Mutating a nanobody against a Tersicoccus PRC-barrel protein

The surface in question was a patch of helices and neighbouring loops on a PRC-barrel domain-containing protein from Tersicoccus, with a mixture of charged, polar and hydrophobic side chains. All structures and binding outcomes here came from computer prediction, and none was measured.

Target sequence: MSPDIRIDSLLGRTVLDEAGEKVGKIGQVYLDNENGAPTWVTVKTRGKHAFVPIGLLGHTDDGATVPFSAEVLKDSPEVDVAKDLNRGREDVLYRYYGVTREQADQRASEAGHRYVRPGADDGDSLR

Starting nanobody: QVQLQESGGGLVQAGGSLRLSCAASGNSRAFNSMGWYRQAPGKEREFVAAILPGDYTNYADSVKGRFTISRDNAKNTVYLQMNSLKPEDTAVYYCASLSLDYWGQGTQVTVSS

Predicted complex (target, then binder):
């Protein structure tokens, strides 16, 4: 049926764009404080850590995928990965990707896979 | 310094069409990621459509299939084609630079029944 994806297996996973070109690697995974579900990943690129809603992330045998070019990641709002991702910064990011929080969550729930939590040791957002 | 200038708003009957324009000037990076938002009286500003680098587009569910965002890179202008307009589409429409968080002053769209 749907494959399970361990959240900790996302760390370091190659991210490909819509053309199949490598755009970076997943650096961190952010979880919802109330239900533990993944909400955001960071993608390490050549000049920044870009935040991507997990609902826009796909998965193939070759790695994670995003439905847009590397320029979308490059142009995304700057967010300090050393600090908590507060509601205000999340809203700026959702506006950038042109989705509501509800739409991103719906895309995540409609994906052909589900994320499995690796246990209690999720550490800080610093990675 | 960035300036965003909306135009094309007006009064239209339900079922009609309008095309909004937003010209960006000043900083060319402001044009890389552009969007349209709207705010009806007494309501919060809501997302309508966005166009990102590589012409990646997204739409609010309420306008999908009726509205189309596009742009002309030579003119640094983004467009919103609004078809099959409904009274519920009545709002002030704002153009925004999404990466730099700049906003236009808005243009009124009024759809009469």
């Amino acid at each position: 049926m749907s494959p399970d994806i361990r959240i900790d297996s996302l760390l370091g996973r190659t991210v490909l764009d819509e053309a199949g070109e490598k755009v970076g690697k997943i650096g961190q995974v952010y979880l919802d404080n109330e239900n533990g579900a993944p909400t955001w990943v960071t993608v390490k690129t050549r000049g920044k850590h870009a935040f991507v809603p997990i609902g826009l992330l796909g998965h193939t045998d070759d790695g994670a995928t995003v439905p847009f070019s590397a320029e979308v990641l490059k142009d995304s709002p700057e967010v300090d990965v050393a600090k908590d991702l507060n509601r205000g910064r999340e809203d700026v990011l959702y506006r950038y990707y042109g989705v509501t929080r509800e739409q991103a969550d719906q895309r995540a729930s409609e994906a052909g896979h589900r994320y499995v939590r690796p246990g209690a040791d999720d550490g800080d957002s610093l990675r | 310094q960035v300036q965003l200038q909306e135009s094309g708003g007006g009064l239209v009957q339900a079922g009609g069409s309008l095309r909004l324009s937003c010209a960006a000037s000043g900083n060319s990076r402001a044009f890389n990621s552009m969007g349209w938002y709207r705010q009806a009286p007494g309501k919060e500003r809501e997302f309508v459509a966005a166009i990102l680098p590589g012409d990646y587009t997204n739409y609010a569910d309420s306008v999908k299939g009726r509205f189309t965002i596009s742009r002309d890179n030579a003119k640094n202008t983004v467009y919103l084609q609004m078809n099959s307009l409904k009274p519920e589409d009545t709002a002030v429409y704002y153009c925004a630079s999404l990466s730099l968080d700049y906003w236009g002053q808005g243009t009124q769209v009024t759809v009469s029944s």

Residues were numbered sequentially along each chain, without an antibody numbering scheme. Each step mutated the best design so far and was compared with it. The starting nanobody could not be placed on the target with confidence.

Step 1. L100G removed a side chain from the binder's CDR3, where Leu100 had no dependable contacts to assign. The result was a predicted loss. The variant was also unplaced, so no contact could explain the difference, and the mutation was dropped.

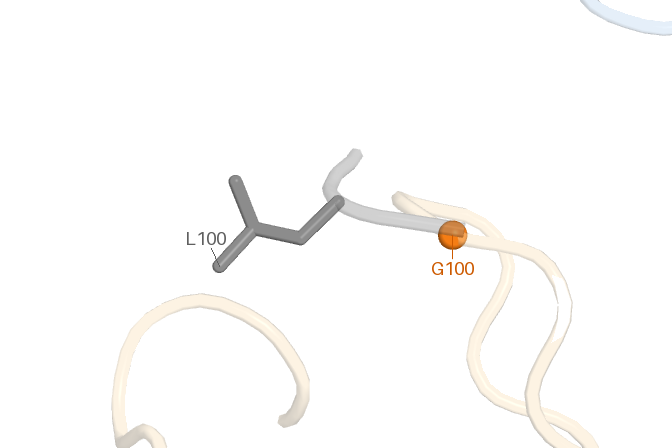
Close-up of L100G, with no target residue near enough to draw; in these views the old side chain is gray, the new one orange and target residues blue. Only one of the repeated predictions is pictured each time, with dashes for its possible hydrogen bonds; a bond that most other predictions lack is treated as absent in the text.

Step 2. S33R+L52M+N58Q lengthened one CDR1 and two CDR2 side chains, none with an established partner. Together they gave a predicted loss. The binding position stayed uncertain, and the three effects could not be separated.

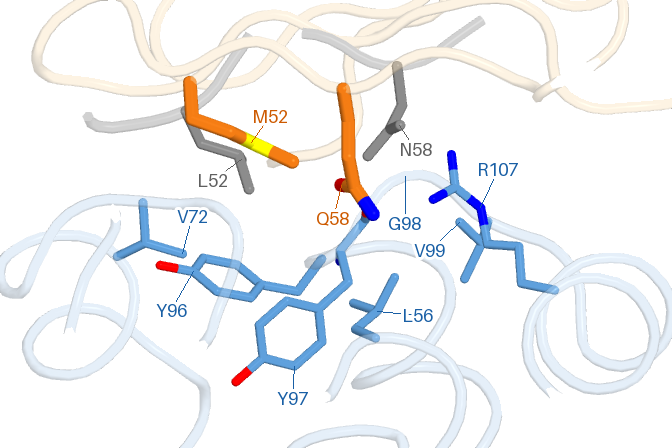
N58Q and L52M, with target residues including Val72, Tyr97, Gly98 and Arg107.

Step 3. S33E put a negative charge in CDR1, replacing a serine with no known contact. A predicted loss followed. Again there was no trustworthy interface to interpret, and the serine stayed.

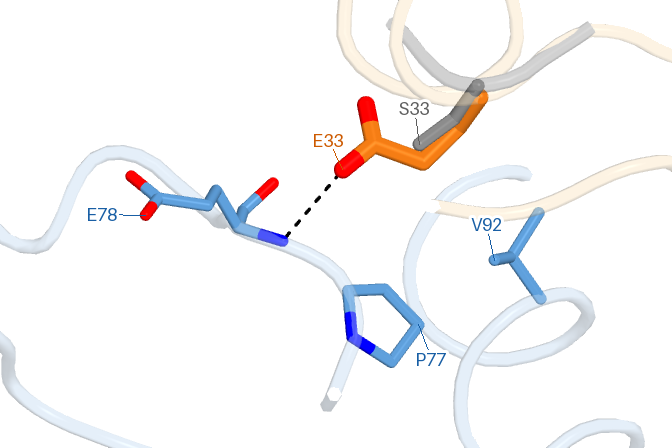
S33E near target Pro77, Glu78 and Val92, with the old binder laid onto the new pose.

Step 4. L98V shortened a CDR3 leucine whose partners were still undefined. This too was a predicted loss. With neither version reliably docked, the structures offered no reason, and the starting sequence remained the best design so far.

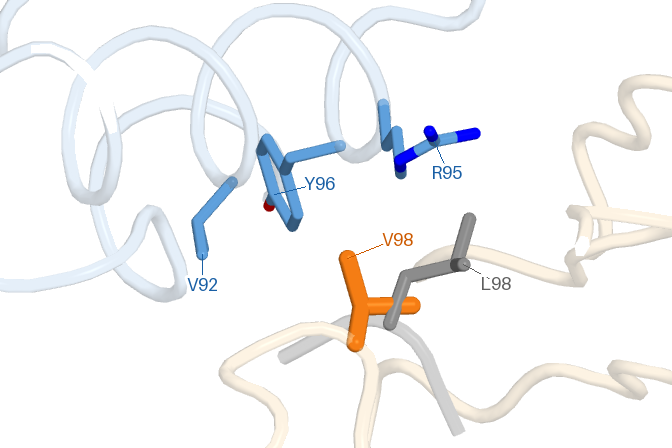
L98V beside target Val92, Arg95 and Tyr96.

Step 5. G54S+S99V added a hydroxyl in CDR2 and a branched hydrophobic group in CDR3, at positions with no contacts yet defined. The pair produced a large predicted gain and was carried forward. The nanobody now had a credible position, in which its Ser54 hydrogen-bonded to target Glu18 and its Val99 only grazed target Tyr96. A hydroxyl suits a carboxylate partner, making the serine the more tempting explanation, but neither mutation was tested alone.

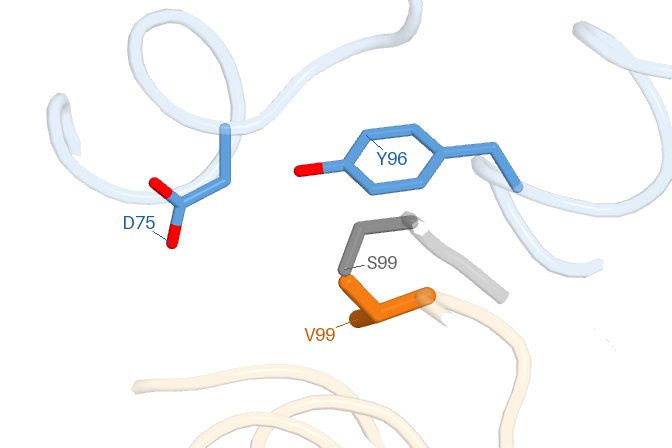
S99V with target Asp75 and Tyr96.

Step 6. Y56F+L98G took the hydroxyl from CDR2 Tyr56, which rested against target Pro67 and Phe68, and the side chain from CDR3 Leu98, which lay against target Arg95. The predicted loss was large. The binder no longer docked convincingly. Glycine could not supply leucine's packing and may have loosened the loop, although the phenylalanine could also have contributed.

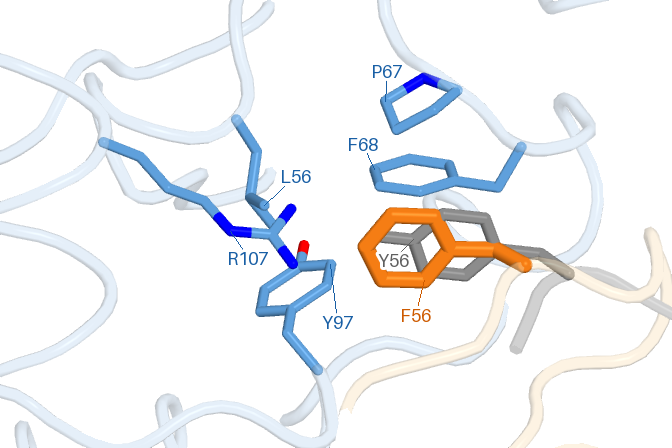
Y56F with target residues including Pro67, Phe68 and Tyr97.

Step 7. L52K introduced a positive charge where CDR2 Leu52 nestled against target Val72 and Tyr97. It caused a large predicted loss, and the binding position became uncertain. These neighbours offered mostly hydrophobic surface, so the likely problem was burying a charge with nothing to balance it.

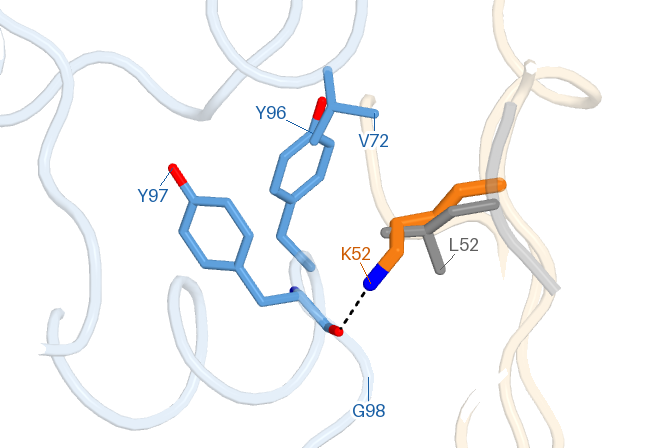
L52K among target Val72, Tyr96, Tyr97 and Gly98.

Step 8. Y59P replaced a CDR2 tyrosine whose backbone hydrogen-bonded to target Gln103. A large predicted loss resulted, with no reliable complex remaining. Proline lacks an amide hydrogen and restricts the main chain, so it probably disturbed the backbone geometry that this bond required.

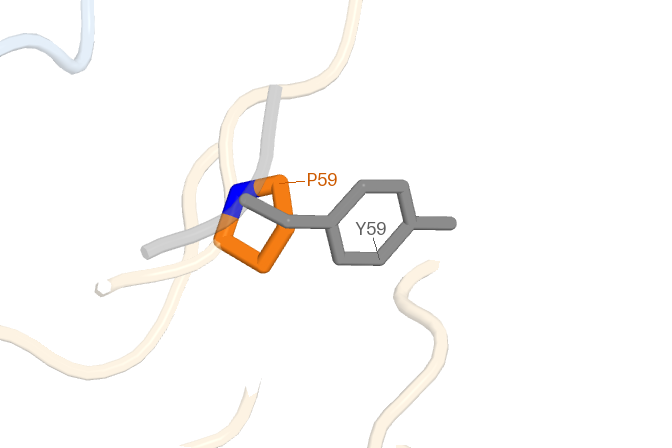
Y59P, with no target residue close enough to be drawn.

Step 9. N58M exchanged an amide for a hydrophobic side chain in CDR2. Asn58 had hydrogen-bonded to the target's Gly98 backbone and to its Gln103 and Arg107. The outcome was a large predicted loss, and the docking became unreliable. An amide can both donate and accept hydrogen bonds, whereas methionine would presumably have left those polar partners unsatisfied.

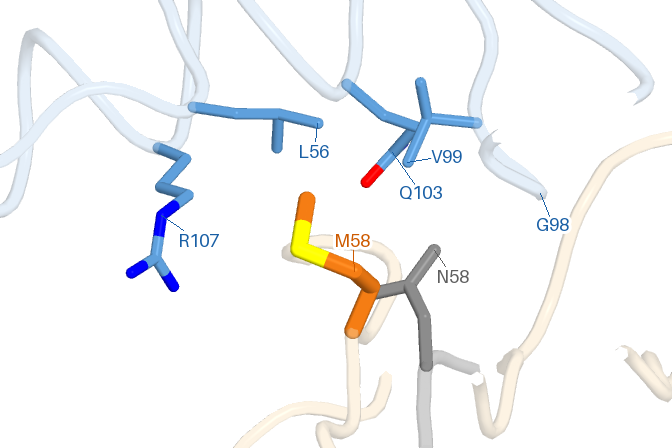
N58M with target residues including Gly98, Gln103 and Arg107.

Step 10. S33N enlarged a CDR1 serine that had no consistent contact with the target. It brought a predicted gain and was kept. Asn33 lay against target Tyr96 and hydrogen-bonded to its backbone, so the amide seemed to reach a partner that serine could not. Elsewhere, binder Lys64 no longer sat near the like charge of target Arg107, which may have helped. The gain came even though target Arg95 lost a hydrogen bond to the binder's Ser97 backbone and its contact with binder Trp103.

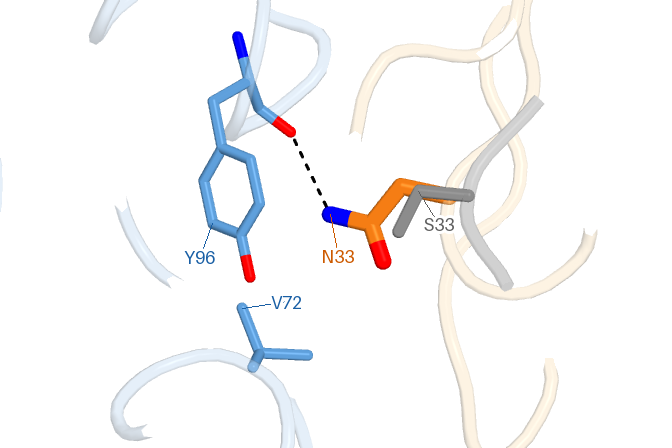
S33N beside target Val72 and Tyr96.

Step 11. L52R+P53F put larger side chains at adjacent CDR2 positions. Leu52 had contacted target Val72 and Tyr97, and Pro53 had also leaned on that valine. The pair gave a large predicted loss and could not be placed reliably. Arginine may have posed the same charge problem as lysine, while phenylalanine may have crowded the site or reshaped the loop.

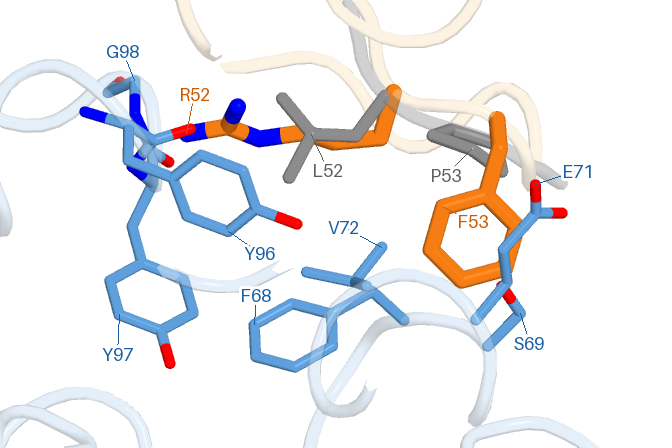
L52R and P53F with target residues including Val72 and Tyr97, the variant laid onto the earlier design's pose.

Step 12. N32R+Y56L+V99S changed all three CDRs. Binder Asn32 had hydrogen-bonded to target Glu71, Tyr56 by now rested on target Pro67 alone, and Val99 brushed target Tyr96. The combination was a predicted gain and became the best design so far. Arg32 formed salt bridges with target Glu71 and Asp75, Leu56 covered both target Pro67 and Phe68, and the restored Ser99 still only skimmed the tyrosine. Framework Tyr37 picked up a contact with target Arg95, while binder Ser54 lost some packing against target Glu18 but kept its hydrogen bond. Charge pairing and a better hydrophobic fit were both plausible causes, though neither was isolated. Valine at binder position 99 was evidently dispensable in this background.

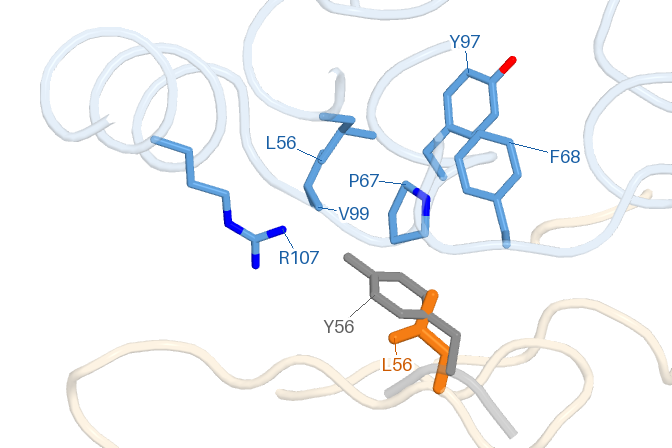
Y56L with target residues including Pro67, Phe68 and Tyr97.

Step 13. R29N+R32H+N33M remodelled CDR1. Arg29 had only a glancing contact with target Asp75, Arg32 paired with target Glu71 and Asp75, and Asn33 held target Tyr96 by packing and a backbone hydrogen bond. The predicted loss was large, and no dependable interface survived. Histidine is shorter than arginine and mostly neutral, and methionine lacks the amide, so two polar anchors were probably lost at once.

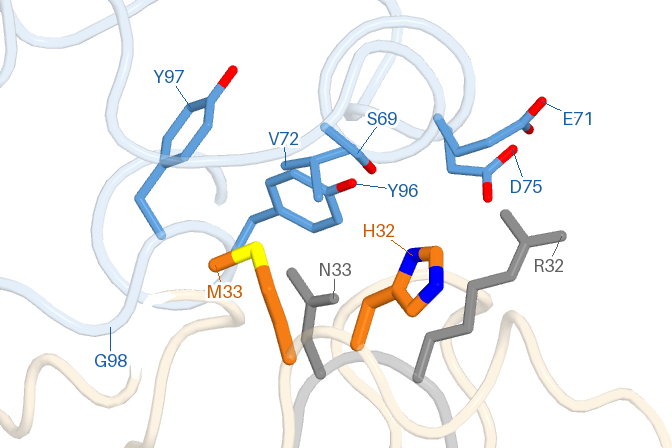
N33M and R32H with target residues including Glu71, Asp75 and Tyr96.

Step 14. N33R+N58G+D101S altered the binder's link to target Tyr96, its hydrogen bonds to target Gly98, Gln103 and Arg107, and a salt bridge from CDR3 Asp101 to target Arg95. The result was a large predicted loss. The variant's position was uncertain, and with three polar contacts changed together, no single mutation could be blamed.

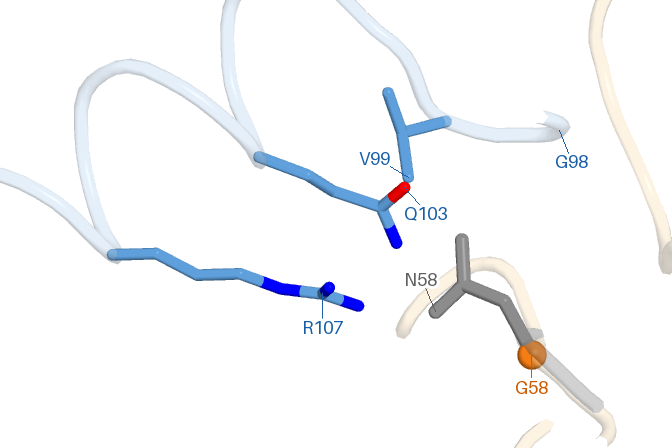
N58G with target Gly98, Val99, Gln103 and Arg107, the variant laid onto the earlier design's pose.

Step 15. S54T+D101N added a methyl group to the binder serine bonded to target Glu18 and neutralised the aspartate paired with target Arg95. These modest substitutions gave a large predicted loss and left the docking in doubt. Asparagine kept the shape but could not form a salt bridge, which suggested that charge mattered. Threonine might also have fitted the CDR2 turn poorly.

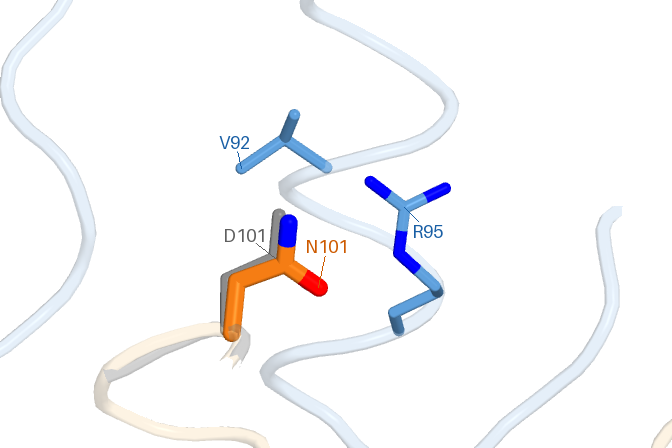
D101N near target Val92 and Arg95, the variant laid onto the earlier design's pose.

Step 16. N33A+D101E trimmed the binder asparagine on target Tyr96 and lengthened the acid facing target Arg95. A large predicted loss followed, without a credible complex. Keeping the negative charge was therefore not enough here. The missing amide, glutamate's extra length or both could have been responsible.

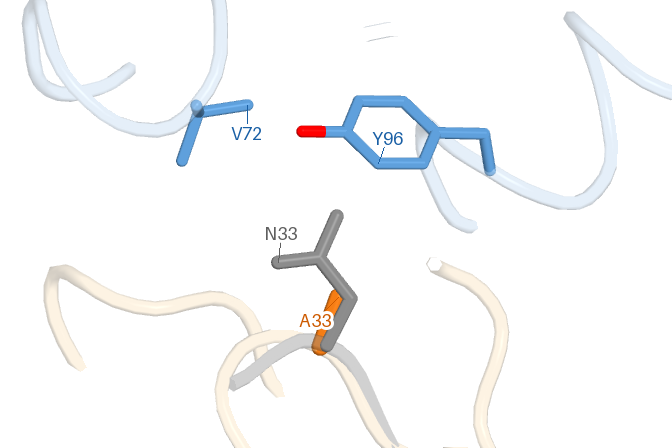
N33A near target Val72 and Tyr96, the variant laid onto the earlier design's pose.

Step 17. P53V+D101V put valine in place of the binder proline against target Val72 and the aspartate bridging to target Arg95. This was another large predicted loss, and the binder could not be positioned with confidence. Valine could not pair with arginine, and removing proline may have relaxed CDR2, but the two effects were not separated.

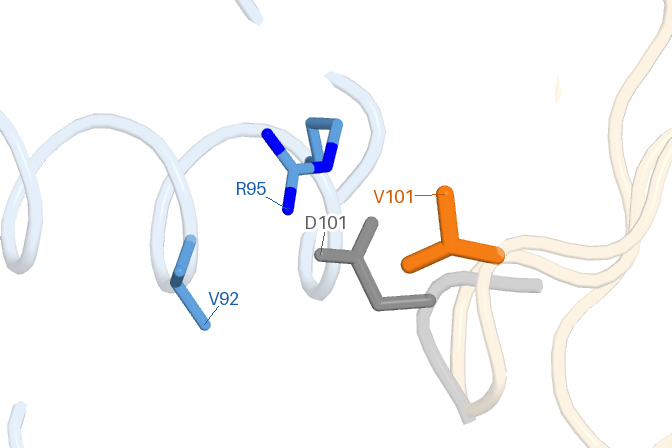
D101V beside target Val92 and Arg95.

Step 18. L52E placed an acid at the CDR2 leucine, which at this stage contacted target Tyr97. It led to a large predicted loss and an unresolved binding position. Since lysine alone had also fared badly here, the site seemed to resist charge of either sign.

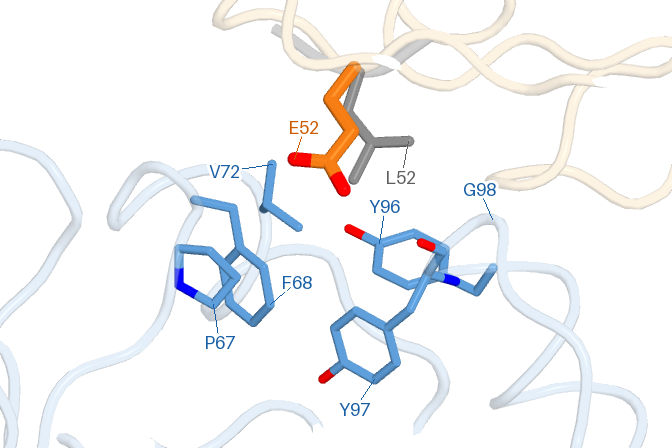
L52E with target residues including Val72 and Tyr97, the variant laid onto the earlier design's pose.

The best design overall came from step 12 and differed from the start by N32R+S33N+G54S+Y56L. It showed a large predicted gain over the starting nanobody and a confidently modelled interface.

Final nanobody: QVQLQESGGGLVQAGGSLRLSCAASGNSRAFRNMGWYRQAPGKEREFVAAILPSDLTNYADSVKGRFTISRDNAKNTVYLQMNSLKPEDTAVYYCASLSLDYWGQGTQVTVSS

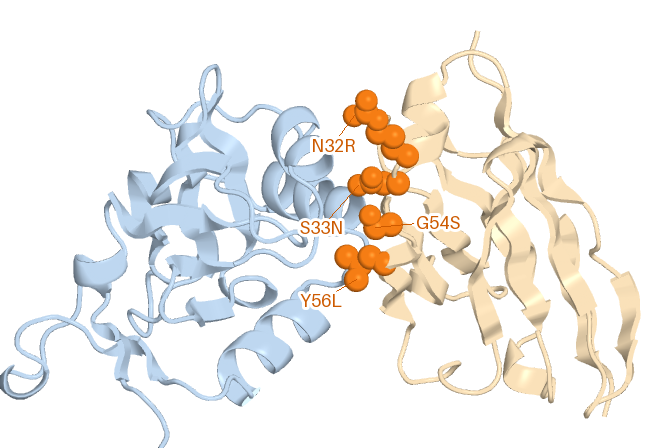
The whole final complex, with the target pale blue, the binder pale orange and side chains that differ from the start as orange spheres.

For this target, the predictions favored a compact hydrophobic centre surrounded by well-matched polar groups. At the centre, binder Leu52, Pro53 and Leu56 covered target Tyr97, Val72 and the Pro67–Phe68 pair, respectively. Binder Ala50 and framework Phe47 lay over target Gly98, with the phenylalanine also reaching target Thr100. Around them, the preferred designs had short amides at binder positions 33 and 58, the first bonding to the target's Tyr96 backbone and the second to its Gly98 backbone, Gln103 and Arg107. A small hydroxyl at binder position 54 met target Glu18.

Complementary charges completed the interface: binder Arg32 faced target Glu71 and Asp75, and binder Asp101 faced target Arg95, which was also contacted by binder Leu98 and Tyr37. Single mutations gave the firmest support for asparagine at 33 and 58 and leucine at 52, while the preferences at 32, 53, 54, 56 and 101 rested on combined changes. The predictions argued against a charge at binder position 52, methionine at 58 and proline at 59, whose backbone bonded to target Gln103. Less directly, they also disfavored shrinking Leu98 or replacing Asp101.